# Binder mutations at the interface with Regulator of sigma D

The target is Regulator of sigma D, from Gammaproteobacteria.

Target sequence: MLERCKTAQERWGGVHDIIDRWLKQRQHLIESWVTLRDLEEYTQMDTPKIQHLCELLVDYVSVGHFNVYEQLALEAQEFKDDSALKLLNELMPEIDESTEVALEFNDKYDTQKHVSAQLEALPCSMKTLAVVMAERFQLEDRLIEELHEAHSEKSA

Starting minibinder: MSLKKFRKYAKRFIEFFIKRADDIHKKELKIIKEELDTNPDMDEKTIKKMMRRAISLIDFDEEEEEQ

Structure prediction before any mutation:
Amino acid sequence: MLERCKTAQERWGGVHDIIDRWLKQRQHLIESWVTLRDLEEYTQMDTPKIQHLCELLVDYVSVGHFNVYEQLALEAQEFKDDSALKLLNELMPEIDESTEVALEFNDKYDTQKHVSAQLEALPCSMKTLAVVMAERFQLEDRLIEELHEAHSEKSA
Amino acid sequence: MSLKKFRKYAKRFIEFFIKRADDIHKKELKIIKEELDTNPDMDEKTIKKMMRRAISLIDFDEEEEEQ
């Protein structure tokens, strides 16, 4: 019953909470990547940190695909923001490509057996991941800013 | 993204979540995987809802506890 009394502020606050939690996951992902990069060389003793990076990576990309982008699309439709919807559709192919790179990284390093088999490739795999994910983050930030700006204009 | 790709990602993410989940959450994640495997015609909206549930099982920080 009380749920039926939702205001525009409550709906916008809900989207902000989802995005805020997601960006905290991004921060943890970046911190995990930096921790591994700072080692410069990798041994099998670093397996727990490498697996942790894989966990954070999969968490971040899955929340994007199955929660955040959907919420952004719904907000764009509700505010009739055709340019935000067009932007989302234009950027999704690049975001999808970065997900394929993330999944390939995860396949190489998600378990102790896989880390052991692919350890020599890890420095190159880390650099590739960083480039791809940095581009993805910029695309995601453009989407968030576009919708946040449109929502503010409509509220003003 | 095509439905075929959504299903591909859903299956890949669920398998990874199962590998790392504790015993309680692993049981529920396996149920979700079974539904994905046995319902090849599941629509995109249902897949997304199931995946959001799966994600919440992995990210179980001490959050509000509601009914």

Nothing here is measured in the laboratory: every structure and every effect on binding is a model's prediction.

## The face of the binder's helix 1

What happens when the binder changes F to L at position 17 and D to E at position 59? It ranks lower than the starting design, which remains the baseline. F17, in helix 1, rests on the target's V58, whereas leucine only grazes the target's D59. Loop position 59 makes little contact either way, so lost hydrophobic packing is the likelier cause.

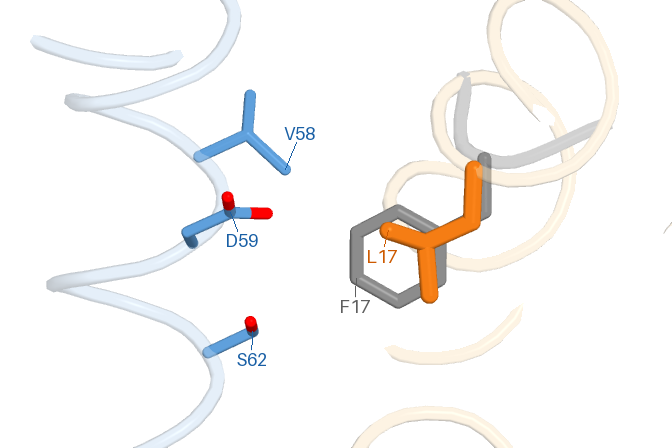
F to L at position 17 near target V58, D59 and S62, with the old side chain gray, the new one orange and target residues blue. Throughout, dashed lines are the polar contacts of just the one model drawn; the text follows the consensus of the predictions, so the two can differ.

How about A to L at position 10, F to L at position 13 and E to F at position 63? The predicted loss is large, and the binder cannot be placed reliably. In the baseline, F13 lies against target V58, V61, S62, F66 and L103, A10 brushes target F66, and loop position 63 has no lasting partner. Leucine may underfill the ring's mostly hydrophobic site, or crowd position 10.

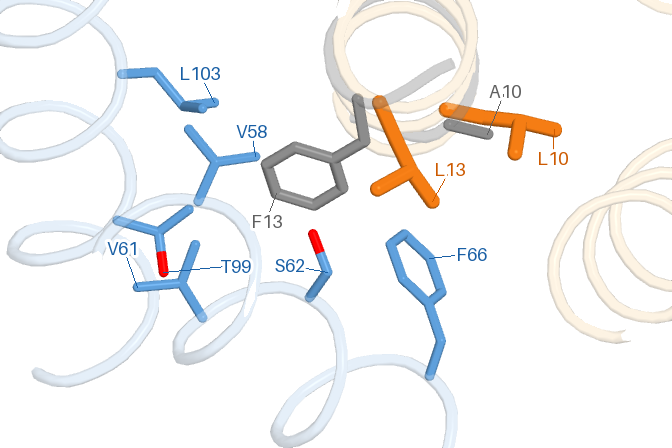
F to L at position 13 and A to L at position 10, with target V58, V61, F66 and L103.

Where do Y to D at position 9, K to R at position 19 and M to L at position 51 lead? The calculation strongly disfavors them and again finds no dependable pose. The binder's Y9 spreads over target H65, F66, T99, E100 and L103, hydrogen bonding to E100 and the D96 backbone. Aspartate would put a negative charge beside those acids, making it the main suspect. The other mutations preserve the charge that pairs with target D110 and the nonpolar character that meets target F66.

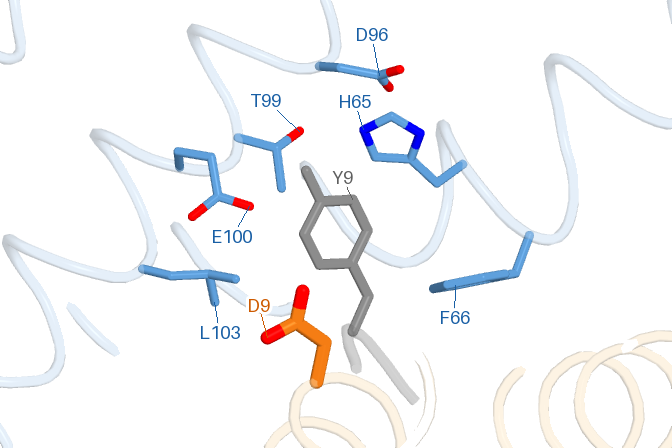
Y to D at position 9, with target H65, D96, E100 and L103.

What do R to K at position 12 and F to K at position 17 do? They bring a predicted loss. K12 keeps arginine's packing on target L103 and its salt bridge to D107, while K17 trades packing on target V58 for a bridge to D59. The binder's R20 gains a bridge to target E55, but its K8 loses target E100 and its F13 loses target V61 and F66. The new ion pairs apparently do not repay what is given up.

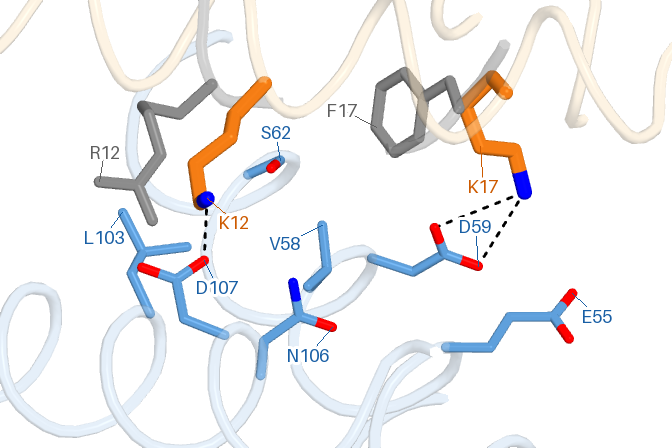
R to K at position 12 and F to K at position 17, with target V58, D59, L103 and D107.

## The loops and the aromatic side chains

What comes of M to T at position 1 and F to L at position 60, both in loops? This round ranks higher and becomes the baseline. Methionine's contact with target H65 disappears, position 60 has no steady partner before or after, and the binder's K48 loses its salt bridge to target E70. These contacts do not explain the gain.

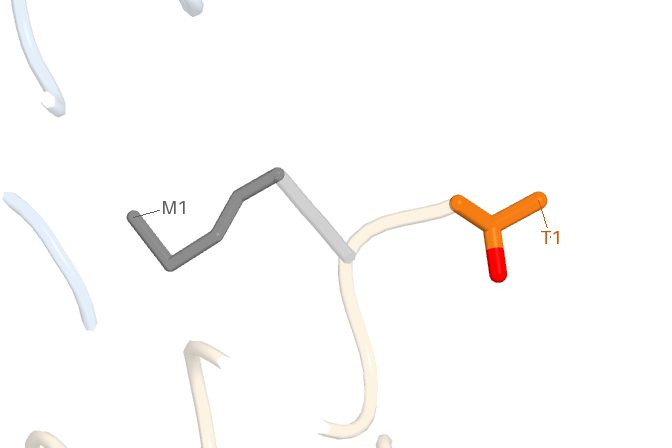
M to T at position 1, with the old binder laid onto the new pose.

How does the binder fare with F to E at position 16 and M to I at position 51? It is predicted to bind worse. F16 covers target C54, E55, V58, N106 and D110. Glutamate retains V58 and hydrogen bonds to N106, but brings its negative charge close to D110. Since position 51, in helix 3, still meets target F66, repulsion and reduced packing at position 16 are the probable costs.

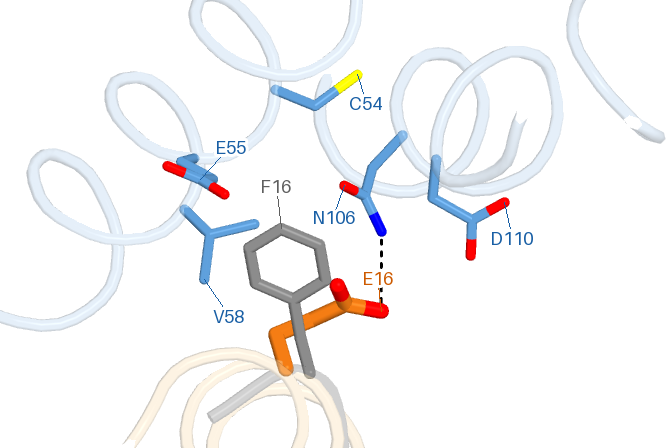
F to E at position 16, with target V58, N106 and D110.

What if we pair F to M at position 13 with F to I at position 17? The design ranks far lower. Methionine still reaches target V58, V61, S62 and F66 but gives up L103, and isoleucine loses position 17's hold on target V58. Removing neighboring rings together may leave this hydrophobic stretch poorly covered.

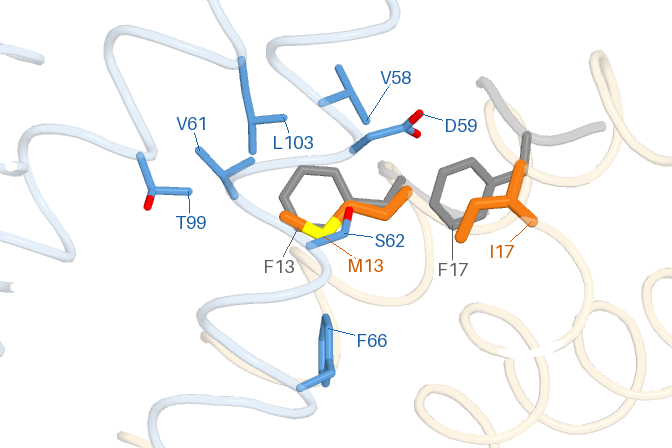
F to M at position 13 and F to I at position 17, with target V58, F66 and L103.

And Y to L at position 9 with A to V at position 10? This pair is computed to be strongly unfavorable. Leucine keeps only target T99 and L103, losing tyrosine's hydrogen bonds and wider reach. Valine settles against target F66, but the salt bridge from binder K8 to target E100 breaks. A branched side chain seems a poor substitute for a flat ring at position 9.

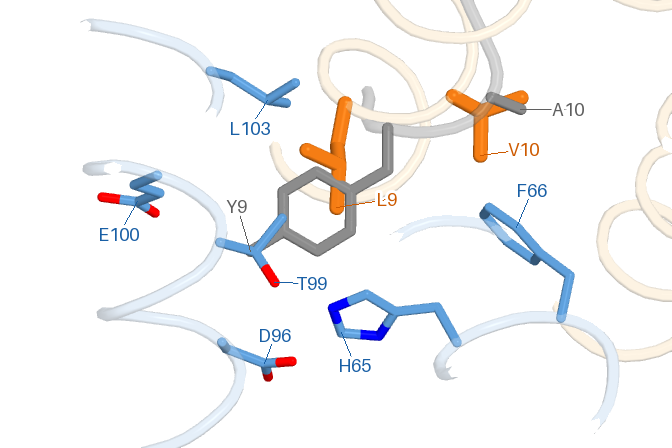
Y to L at position 9 and A to V at position 10, with target F66, T99, E100 and L103.

What follows from Y to F at position 9 and R to L at position 52? The result is a predicted gain, and both mutations join the baseline. Phenylalanine lacks tyrosine's hydrogen bonds, yet lies against target H65, D96, T99, E100 and L103, suggesting that the ring matters more than the hydroxyl. In helix 3, L52 keeps target N67 while dropping arginine's contact with F66 and its bridge to E70. Neither mutation can be credited alone.

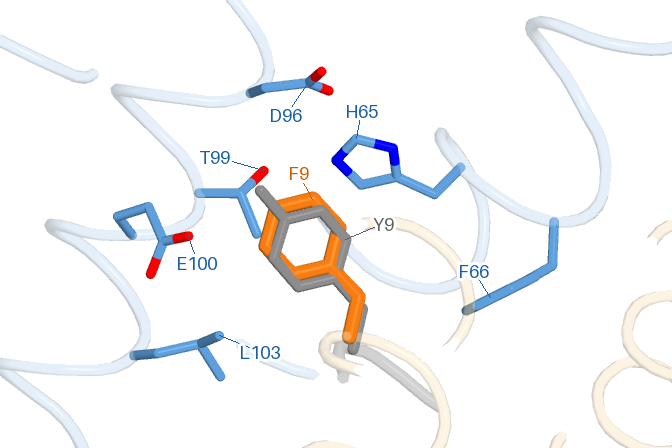
Y to F at position 9, with target H65, D96, T99, E100 and L103.

## The hydrophobic patch and its acidic borders

What is the effect of F to Y at position 13 with R to S at position 20? It is a large predicted loss, with no trustworthy complex to inspect. Tyrosine would push a hydroxyl into the largely nonpolar site around target V61, F66 and L103. Serine cannot reproduce R20's salt bridge to target D59 and is probably too short to hydrogen bond to the E55 backbone. Either could be responsible.

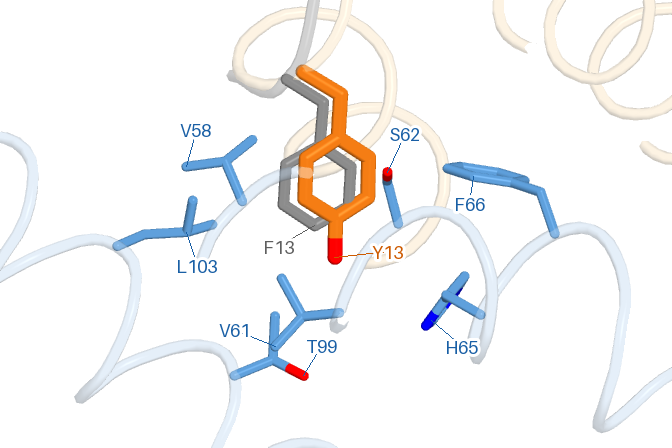
F to Y at position 13, with target V61, F66 and L103.

How do K to H at position 5, K to R at position 8 and F to V at position 13 compare with the baseline? Together they rank much lower. H5 lets go of target D96, and R8 merely skims target E100, where lysine forms a salt bridge. Valine touches only target V58 and F66, and the binder's F9 and F17 also lose some of their contacts. A small residue at position 13 may unsettle its neighbors.

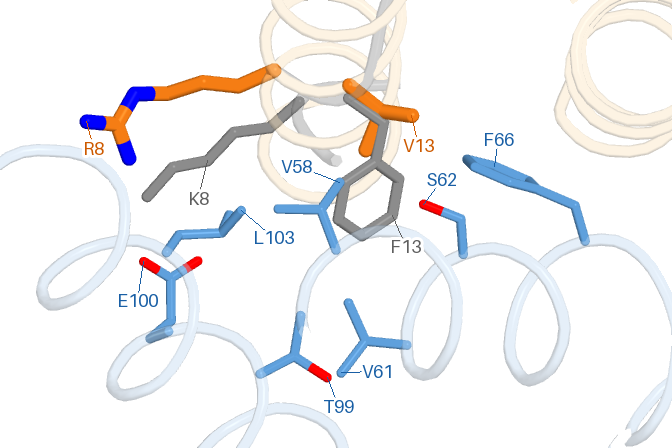
F to V at position 13 and K to R at position 8, with target V58, F66 and E100.

What about T to S at position 1, K to T at position 5 and K to Y at position 33? The calculation favors this round, making it the baseline. S1 gains a hydrogen bond to target D96, while T5 largely withdraws from that residue. Position 33, in helix 2, makes no lasting contact in either form. The new hydrogen bond plausibly contributes, though it is not tested alone.

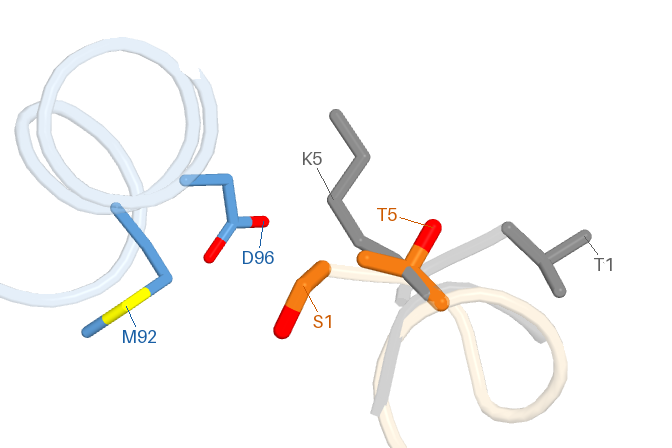
T to S at position 1 and K to T at position 5 near target M92 and D96, with the old binder laid onto the new pose.

## Where helices 1 and 3 meet the target

What happens with F to M at position 6, F to H at position 9, F to M at position 13 and L to R at position 52? The ranking is essentially unchanged, and the baseline stays. M6 retains target F66, and H9 packs against target D96, T99 and L103 while hydrogen bonding to E100. M13 loses target H65, T99 and L103 but picks up V58, and R52 hydrogen bonds to the target's F66 backbone. The added polar contacts may offset reduced packing, so methionine at position 13 appears tolerable in some settings.

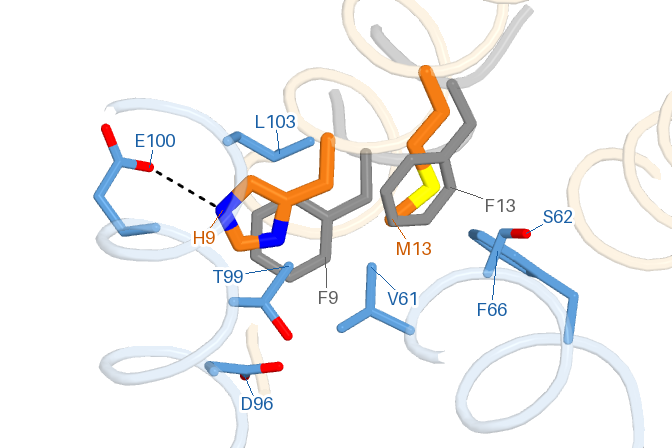
F to M at position 13 and F to H at position 9, with target F66, D96, E100 and L103.

Where do S to N at position 1, F to S at position 6 and R to S at position 12 leave us? The variant is predicted to bind worse. N1 loses the hydrogen bond to target D96, S6 scarcely reaches target F66, and S12 keeps target L103 but not the salt bridge to D107. Each mutation removes an interaction, so the cost may be shared.

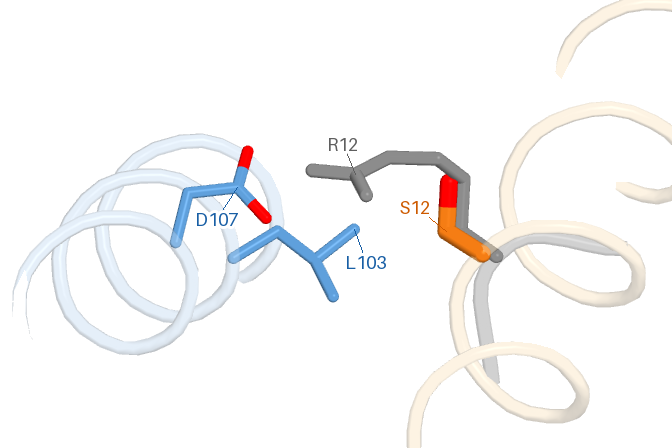
R to S at position 12, with target L103 and D107.

What does the calculation make of K to E at position 8 and R to A at position 20? It strongly disfavors them, and the binder's placement becomes uncertain. Glutamate would turn an attraction to target E100 into repulsion, while alanine lacks arginine's reach to target E55 and D59. Both presumably weaken the charge match with this acidic surface.

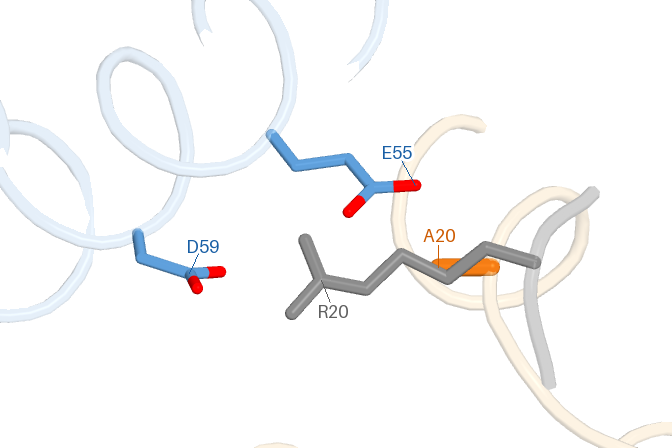
R to A at position 20 near target E55 and D59, with the variant laid onto the earlier design's pose.

How about F to L at position 6, H to A at position 25, K to V at position 48 and L to H at position 52? The set is computed to be favorable and is carried forward. L6 still meets target F66, V48 still meets target E70, and position 25 has no steady partner. H52 exchanges packing on target N67 for a hydrogen bond to the F66 backbone. The binder's L60 now rests on target D59, and its E62 no longer sits close to that like charge. The hydrogen bond and the eased repulsion may both help.

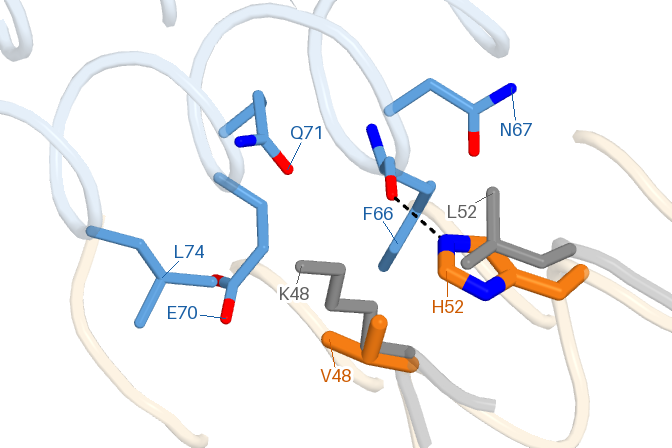
K to V at position 48 and L to H at position 52, with target F66, N67 and E70.

## The whole interface

That round yields the best design, which ranks far above the start and has a confidently predicted interface. Its accumulated changes are S1, T5, L6, F9, A25, Y33, V48, H52 and L60.

Final sequence: SSLKTLRKFAKRFIEFFIKRADDIAKKELKIIYEELDTNPDMDEKTIVKMMHRAISLIDLDEEEEEQ

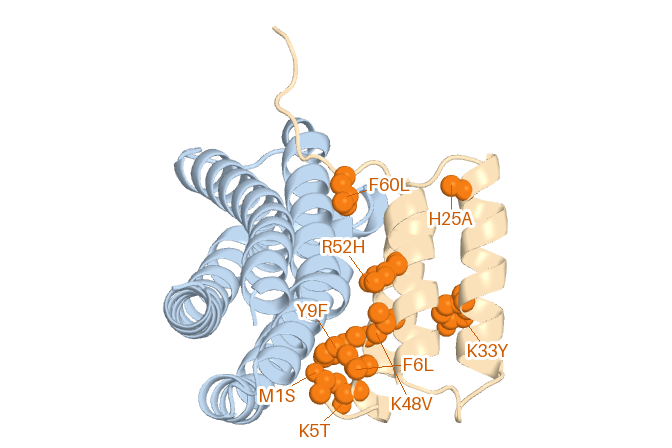
The final complex, with the target pale blue, the binder pale orange and side chains that differ from the start as orange spheres.

So what does this target want? Every round combines mutations, so preferences at single positions are inferences. The predictions favor a stripe of rings at binder positions 9, 13, 16 and 17, covering the target around V58, V61, F66 and L103. Phenylalanine suits them all, although H9 and M13 are tolerated together in one combination. They also favor positive side chains at binder positions 8, 12, 19 and 20, facing target E100, D107, D110 and D59 respectively.

At the edges, the best-ranked design offers nonpolar side chains at positions 6 and 51 for target F66, a hydrogen bond donor at position 52 for that residue's backbone, and serine at position 1 for target D96. The predictions argue against replacing the stripe's rings with branched aliphatic or charged residues, shortening the arginines, or setting acidic side chains beside the target's own acids.